# Mutating a minibinder against leucine carboxyl methyltransferase

Target, leucine carboxyl methyltransferase: MKTKLNDISETMLIPLYSRSCETRKIDGMIQDPKAIEMVSNIDHDFSKLENSKTTQLGVSCRTLILDEQTKKFIKENPDGVCISVGCGLDTRFECVNNGKITWYDLDLPEVIDIRKQFFDNNDQQKMISESIFDESWIYKLIIKEKMFYLYLKEF

Starting binder: MAADAGIDVVTVNEVADGAAAADDGDSRSSYTIQVQVITSGGRSLLIEYTFDADDDEDDLDRFLRSVELLAELLP

Modelled complex:
Amino acid sequence: MKTKLNDISETMLIPLYSRSCETRKIDGMIQDPKAIEMVSNIDHDFSKLENSKTTQLGVSCRTLILDEQTKKFIKENPDGVCISVGCGLDTRFECVNNGKITWYDLDLPEVIDIRKQFFDNNDQQKMISESIFDESWIYKLIIKEKMFYLYLKEF
Amino acid sequence: MAADAGIDVVTVNEVADGAAAADDGDSRSSYTIQVQVITSGGRSLLIEYTFDADDDEDDLDRFLRSVELLAELLP
């Protein structure tokens, strides 16, 4: 059964589809097999997105820039925290992870409900379901970080 | 304090198919910013926010205030 997006903004789909297309190229700039999996399992007509080579090139280049800036941050701050607000179906953690960074993917409940069909929480990467239009996500993230610190102190 | 010294913003604009489809239907675009800050406990954060083209200036201001609050409260 494919995932339905009727109640969700389609802005998540354009960068996702672009990453999947670039990954399918033999010499593509992006290697994101998760994007291919998600495109294959989402009930949406992606053919209306295929016709813009300029958009796909732009998305691919912007993805590389953001991934490289994130990798630089992770290299300089291996115990740092990355927080993706309005994460949608982004896969940057899988593309940049070096095994130590803490990562939060944060979006509205309806988006996180979709995201959970493709991603799971683990020791490094956690999803937060909260409104991004007020301060509530800050307090929820602070609670999760304090619980993580308490866990580390028990060891 | 030198709070500004810990902020590093990278703005990346994304042209969605919506810009090409504006002749046929709804247009959509988004952009992503990355903000780097240091918490009160000295931890480094990278916060990424993806804006819809329909988001207004109040949403950006609210996000930046939220980042400052997070940097102050998170050890």

All structures and binding outcomes described here were predicted by computation, not measured.

## Candidate 1

Mutating the binder's Ile7 to Val, Ala16 to Asp, Asp17 to Pro and Ala22 to Leu left the prediction about level. None of these positions did more than graze the target before or after, so there was probably little to lose. The starting design remained the running best.

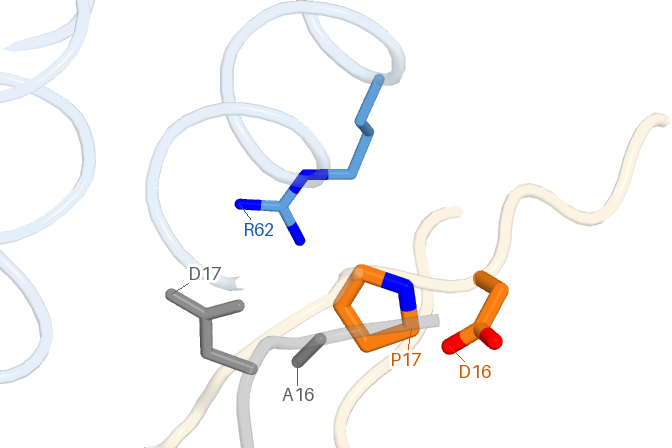
Binder Asp17 to Pro and Ala16 to Asp near target Arg62, with old side chains gray, new ones orange and target residues blue. Dashes in these pictures mark polar contacts in a single prediction; the description keeps to bonds found in a majority of the models.

## Candidate 2

Ala20 to Tyr, Tyr49 to Leu and Arg62 to Lys made no real predicted difference. Binder Tyr20 found no steady partner, and Leu49 lay against target Val85 as the tyrosine had. Lys62 gave up the arginine's hydrogen bond to the backbone of target Phe133, with no evident net cost.

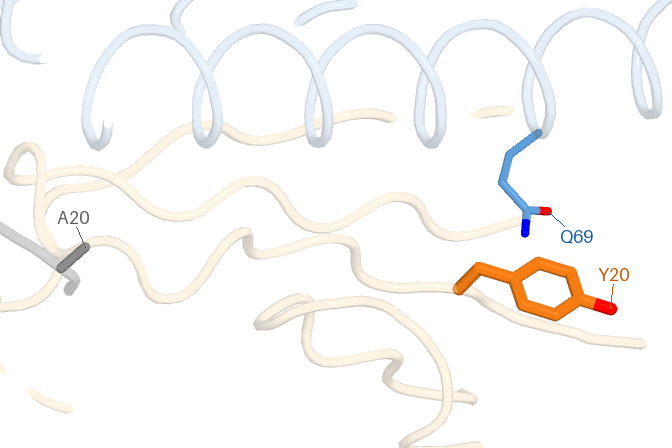
Binder Ala20 to Tyr, shown with target Gln69.

## Candidate 3

With Val15 to Asn, Ala16 to Phe, Asp17 to Asn and Ile47 to Trp, the binder came out far behind in the prediction. The tryptophan reached beyond target Ile83 to Val85 and Trp137, but the pose shifted and binder Leu70 left target Leu141. The bulky ring may have displaced the binder's helix, although the other three mutations also removed faint contacts.

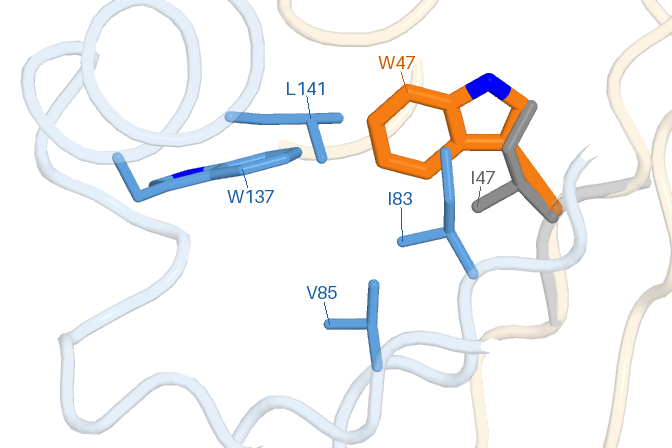
Binder Ile47 to Trp among target Ile83, Val85, Trp137 and Leu141.

## Candidate 4

Gly18 to Val, Ala20 to Leu, Asp23 to Ser and Ser30 to Gln gave a predicted gain, and all four were carried forward in the new running best. These positions had been nearly idle. On the binder's first strand, Val18 now rested on target Gly58, Val59 and Arg62, and Leu20 on target Thr11, Ile14 and Pro15.

In the following loop, Ser23 hydrogen-bonded to target Glu10, which an aspartate would tend to repel. Gln30, on the second strand, bonded to target Arg62 and the backbone of Thr11. Both nonpolar burial and new hydrogen bonds plausibly helped, but their shares could not be separated.

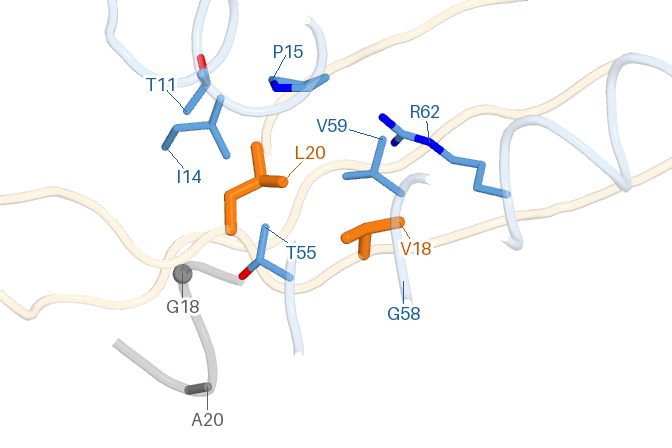
Binder Ala20 to Leu and Gly18 to Val with target Thr11, Ile14, Pro15, Gly58, Val59 and Arg62.

## Candidate 5

Leu46 to Ala, Arg62 to Glu, Leu70 to Pro and Leu74 to Ile produced a predicted loss. On the binder's third strand, Ala46 kept its backbone hydrogen bonds but no longer reached target Thr70 or Cys82. In the helix, Pro70 lost the leucine's hold on target Ile138, Leu141 and Ile142, and the pose moved. Thinner hydrophobic packing and a proline-distorted helix were both likely costs.

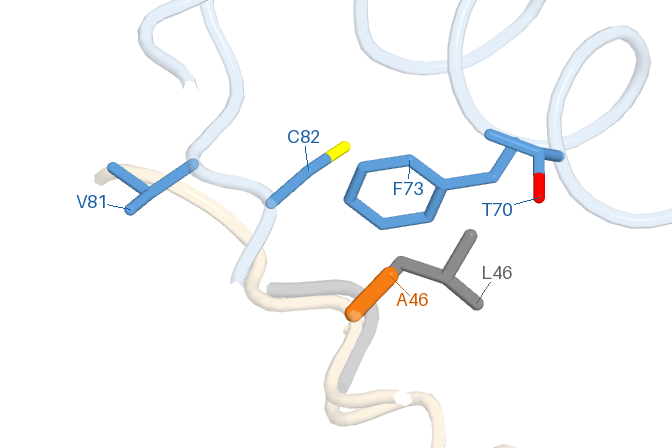
Binder Leu46 to Ala with target Thr70, Phe73, Val81 and Cys82.

## Candidate 6

This candidate combined Ser44 to Val, Glu48 to Arg, Leu70 to Glu and Leu73 to Met, for a large predicted loss. Binder Glu48 had formed a salt bridge with target Arg92; the arginine went to target Leu66 and Thr70 instead, in a shifted pose. Glu70 placed a charge against the target's nonpolar Ile138 and Ile142, probably a further penalty.

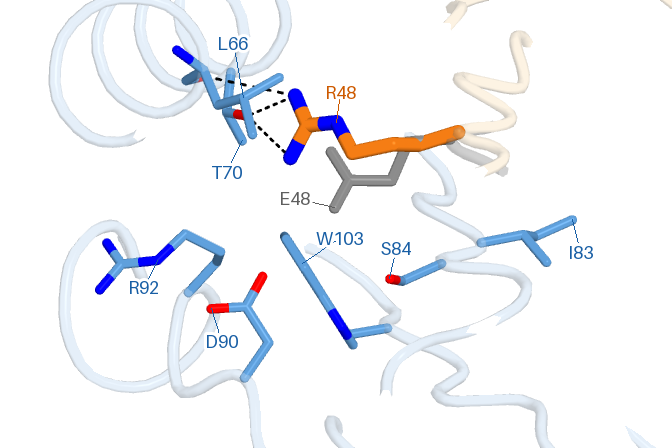
Binder Glu48 to Arg with target Leu66, Thr70, Asp90 and Arg92.

## Candidate 7

Ala21 to Leu, Arg28 to Lys and Glu48 to His put the design far behind in the prediction. Binder His48 still touched target Arg92 and hydrogen-bonded to Thr70, but this mostly neutral side chain did not replace the salt bridge. Binder position 21 also lost its backbone hydrogen bond to target Thr55, so the damage may have come from either site.

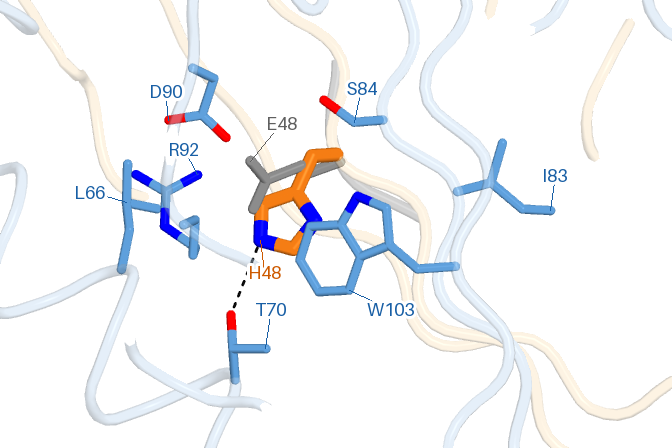
Binder Glu48 to His with target Thr70, Ser84 and Arg92.

## Candidate 8

Leu20 to Arg, Ala21 to Gln, Glu48 to Arg and Leu73 to Met led to a large predicted loss. Binder Arg48 made a salt bridge with target Asp90 in place of the one with Arg92. Meanwhile, positions 20 and 21 let go of the target's Ile14 patch and Thr55. The new charge pair apparently could not cover those losses.

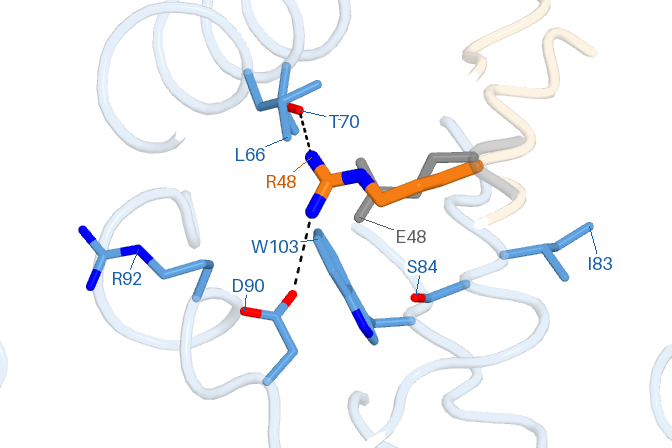
Binder Glu48 to Arg amid target Leu66, Thr70, Asp90 and Arg92.

## Candidate 9

Carrying Val18 to Thr, Ala22 to Ser and Glu48 to Ile, the binder came out behind in the prediction. Threonine is shaped like valine but more polar, and it kept only target Gly58 of the valine's partners. Ile48 reached target Trp103 and preserved the strand pairing, but could offer target Arg92 no opposite charge.

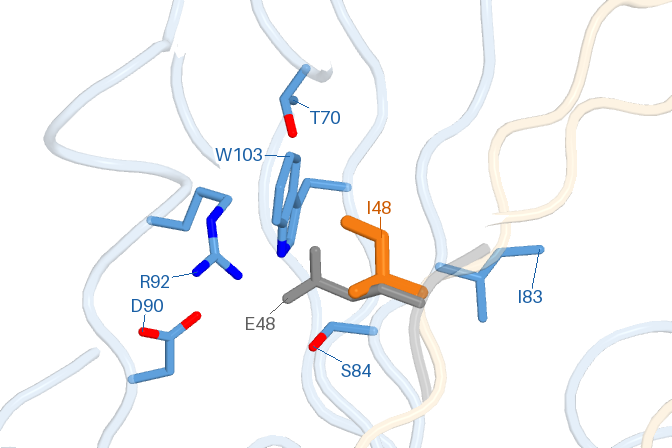
Binder Glu48 to Ile with target Ile83, Arg92 and Trp103.

## Candidate 10

For Ala16 to Phe, Arg43 to Lys and Ile47 to Lys, the predicted loss was large. Binder Phe16 added contact with target Ile65 and Leu66, but binder Glu14 lost those same partners and the pose shifted. Lys43 did not retain the salt bridge to target Glu145. Lys47 lay against target Ile83 and Trp137, where shielding a charge from water was probably costly.

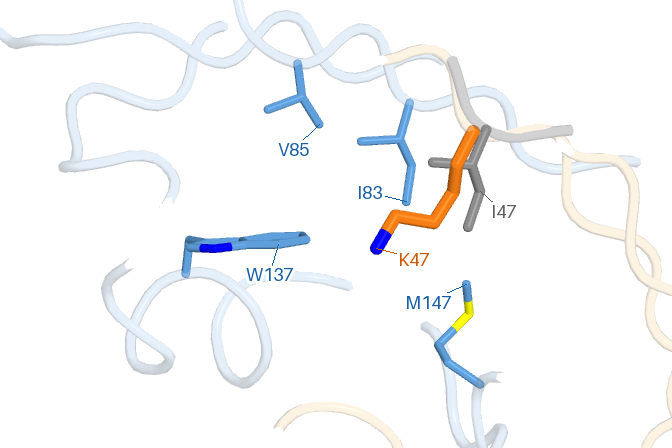
Binder Ile47 to Lys with target Ile83, Val85, Trp137 and Met147.

## Candidate 11

Leu20 to Phe, Arg43 to His, Phe63 to Val and Leu69 to Lys fell behind the running best in the prediction. In an altered pose, binder Phe20 was away from target Thr11, Ile14 and Pro15, hinting that hydrophobicity alone was not enough there. His43 lost the salt bridge to target Glu145, and the smaller Val63 no longer reached target Trp137.

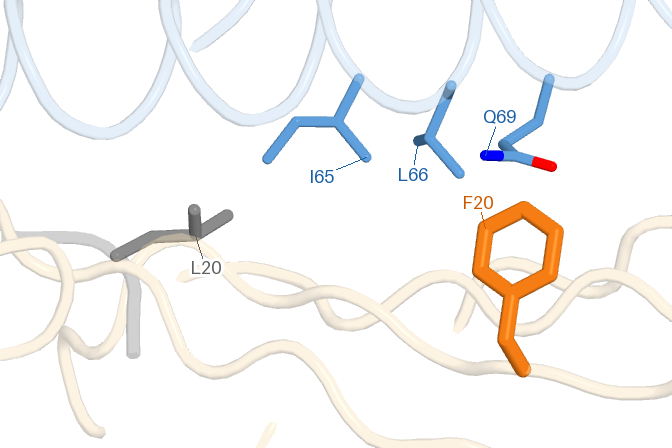
Binder Leu20 to Phe with target Ile65, Leu66 and Gln69.

## Candidate 12

Together, Ala19 to Asp, Leu20 to Pro, Ile47 to Leu and Ser66 to Pro brought a large predicted loss. The binder's first strand loosened: position 19 lost its backbone bond to target Thr55, Pro20 left the target's Ile14 patch, and Val18 came off target Gly58 and Val59. Proline lacks an amide hydrogen and may have strained both strand and helix. Leu47 still met target Ile83.

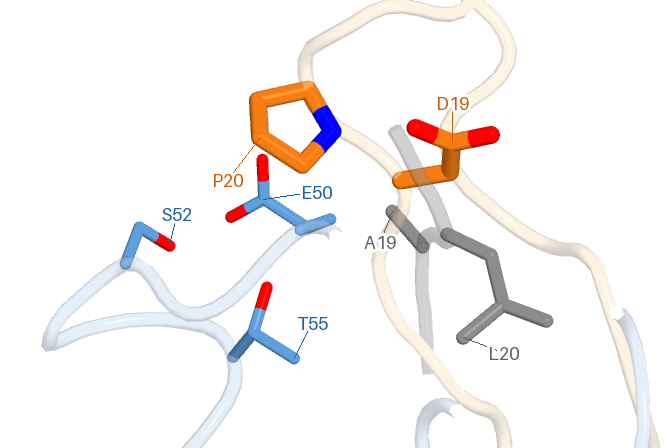
Binder Leu20 to Pro and Ala19 to Asp with target Glu50, Ser52 and Thr55.

## Candidate 13

Thr32 to Lys, Leu46 to Pro and Glu48 to Arg came out far behind in the prediction. The binder could not be placed reliably, so there were no new contacts to interpret. Its Leu46 backbone had paired with target Val81 and Ile83, an arrangement proline would be expected to disrupt.

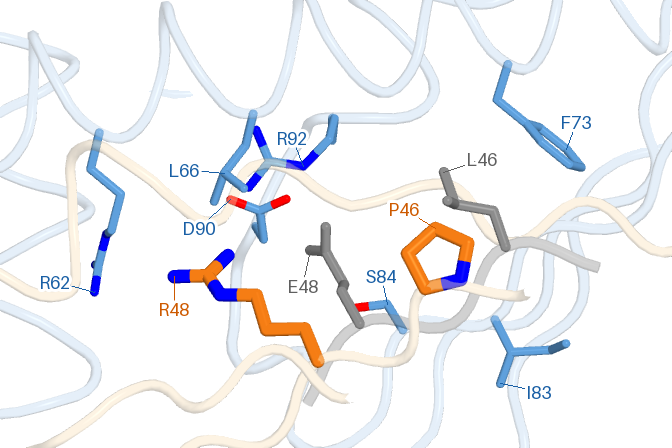
Binder Glu48 to Arg and Leu46 to Pro, overlaid on the earlier pose with target Phe73, Ile83, Asp90 and Arg92.

## Candidate 14

The mutations were Ala19 to Gly, Gln34 to Lys, Leu46 to Glu and Phe63 to Gln, and the result was a large predicted loss. Binder Glu46 kept the strand pairing but set a carboxylate against target Phe73, while Lys34 brought a like charge near target Arg92. Gln63 lost the aromatic contact with target Trp137. Misplaced polarity seemed to outweigh the added hydrogen bonds.

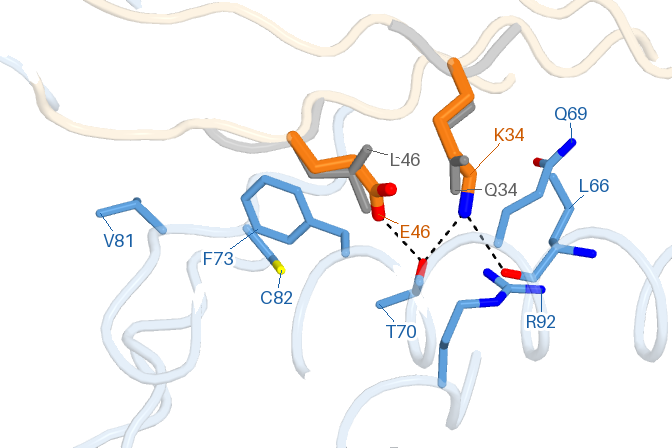
Binder Leu46 to Glu and Gln34 to Lys with target Leu66, Thr70, Phe73 and Arg92.

## Candidate 15

Ala16 to Trp, Val18 to Ala and Ser23 to Gln ended in a predicted loss. Neither binder Trp16 nor Ala18 held on to target Arg62 or its neighbors, and Gln23 lost the serine's hydrogen bonds to target Glu10. Side-chain size appeared to matter in both directions along this stretch.

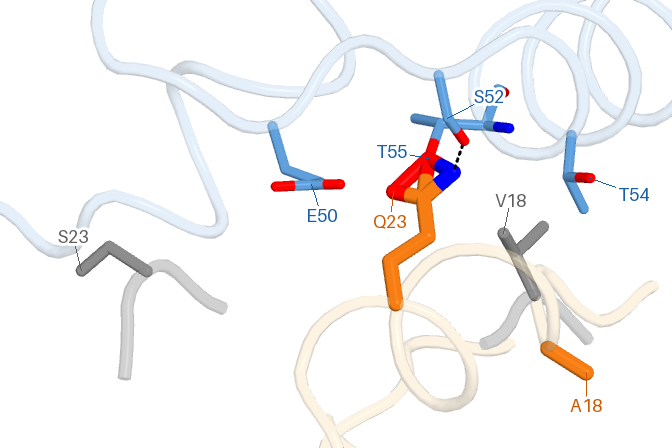
Binder Ser23 to Gln and Val18 to Ala with target Glu50, Ser52, Thr54 and Thr55.

## Candidate 16

With Ala22 to Met, Ser44 to Pro and Leu69 to Arg, the design came out ahead in the prediction and became the running best. Binder Met22 settled on target Thr11 and Arg69 on target Ile138, where their predecessors had only brushed the surface. Pro44 stayed against target Phe73 and Asn77, though without the serine's hydrogen bond to Asn77.

Position 44 had already lost its backbone bond to target Val81 in candidate 4, which may explain why proline was tolerated. These modest contact changes did not reveal which mutation supplied the gain.

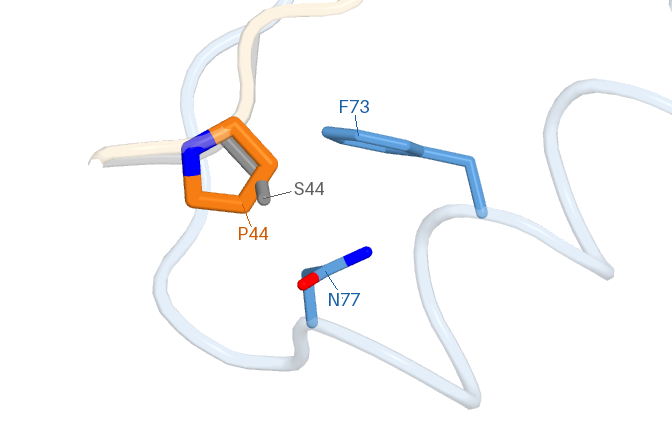
Binder Ser44 to Pro beside target Phe73 and Asn77.

## Candidate 17

Thr32 to Met, Pro44 to Ile and Ile47 to Lys caused a large predicted loss. No trustworthy pose emerged to explain it. As in candidate 10, lysine replaced the isoleucine that had covered target Ile83, making it a suspect, though it was never tested alone.

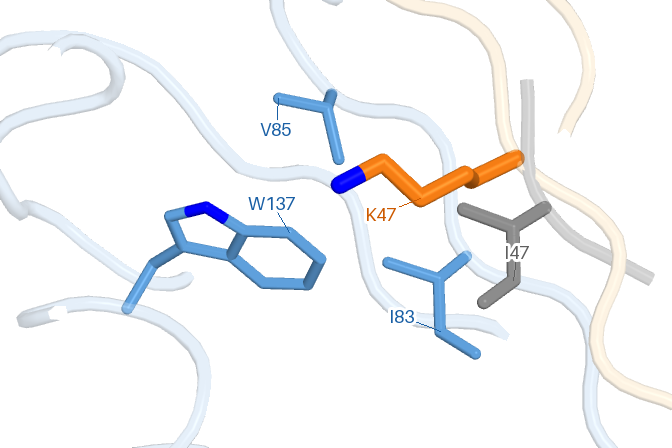
Binder Ile47 to Lys, overlaid on the earlier pose with target Ile83, Val85 and Trp137.

## Candidate 18

Leu46 to Arg, Ile47 to Met, Leu73 to Glu and Leu74 to His left the binder far behind in the prediction. Arg46 kept its backbone bonds but lost target Thr70 and Cys82, while Met47 still met target Ile83. Binder Glu73 only skimmed target Tyr139 and Ile142, and His74 moved from target Ile142 and Glu145 to Tyr149. Replacing the leucines probably weakened two hydrophobic patches at once.

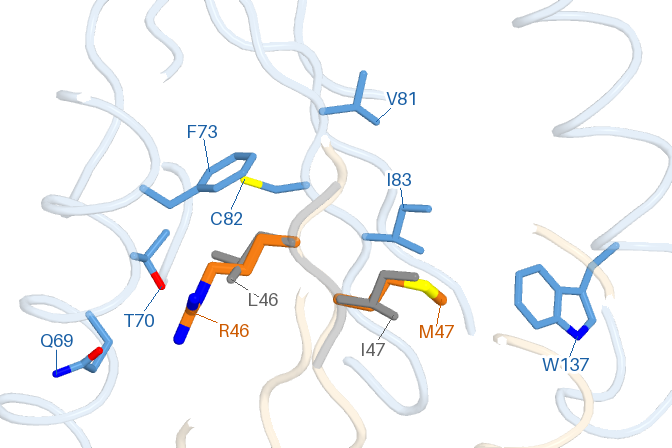
Binder Leu46 to Arg and Ile47 to Met with target Gln69, Thr70, Phe73, Cys82 and Ile83.

## The final design and what the target wants

Candidate 16 was the overall best, combining its mutations with those of candidate 4. It came out far ahead of the start in the prediction, with a confidently modelled interface.

Final binder: MAADAGIDVVTVNEVADVALAMSDGDSRSQYTIQVQVITSGGRPLLIEYTFDADDDEDDLDRFLRSVERLAELLP

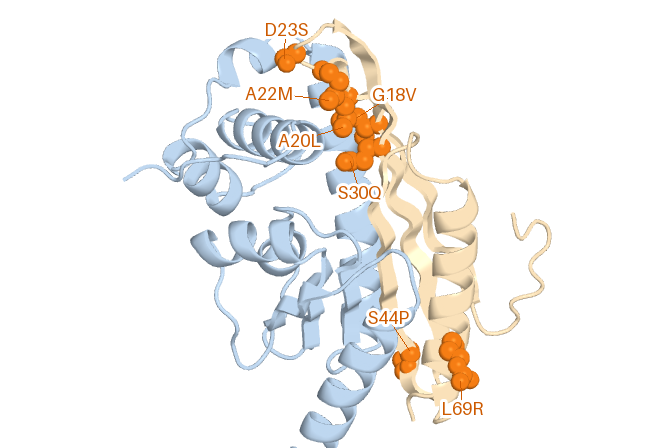
The final complex, with the target pale blue, the binder pale orange and side chains that differ from the start as orange spheres.

The predictions favored a binder whose third strand paired, through the backbone at positions 46, 48 and 50, with target Val81, Ile83 and Val85. That pairing survived in several losing candidates, so side chains seemed to matter too: aliphatic Leu46 against target Thr70, Phe73 and Cys82, Ile47 against target Ile83, and salt bridges from Glu48 and Arg43 to target Arg92 and Glu145, respectively.

On one flank, they favored nonpolar binder residues, with Phe63 on target Trp137 and leucines 70, 73 and 74 around target Ile142. On the other, they favored medium-sized aliphatic Val18 and Leu20 against target Val59 and Ile14, with polar Ser23 and Gln30 hydrogen-bonding to target Glu10 and Arg62.

The changes to avoid, judging from predicted losses in combination, were charges at binder positions 46, 47, 70 and 73, tryptophan at 47, any tested replacement of Glu48, and proline at 20, 46, 66 or 70. Both predicted gains came from engaging underused positions while leaving the central strand pairing and its hydrophobic anchors in place.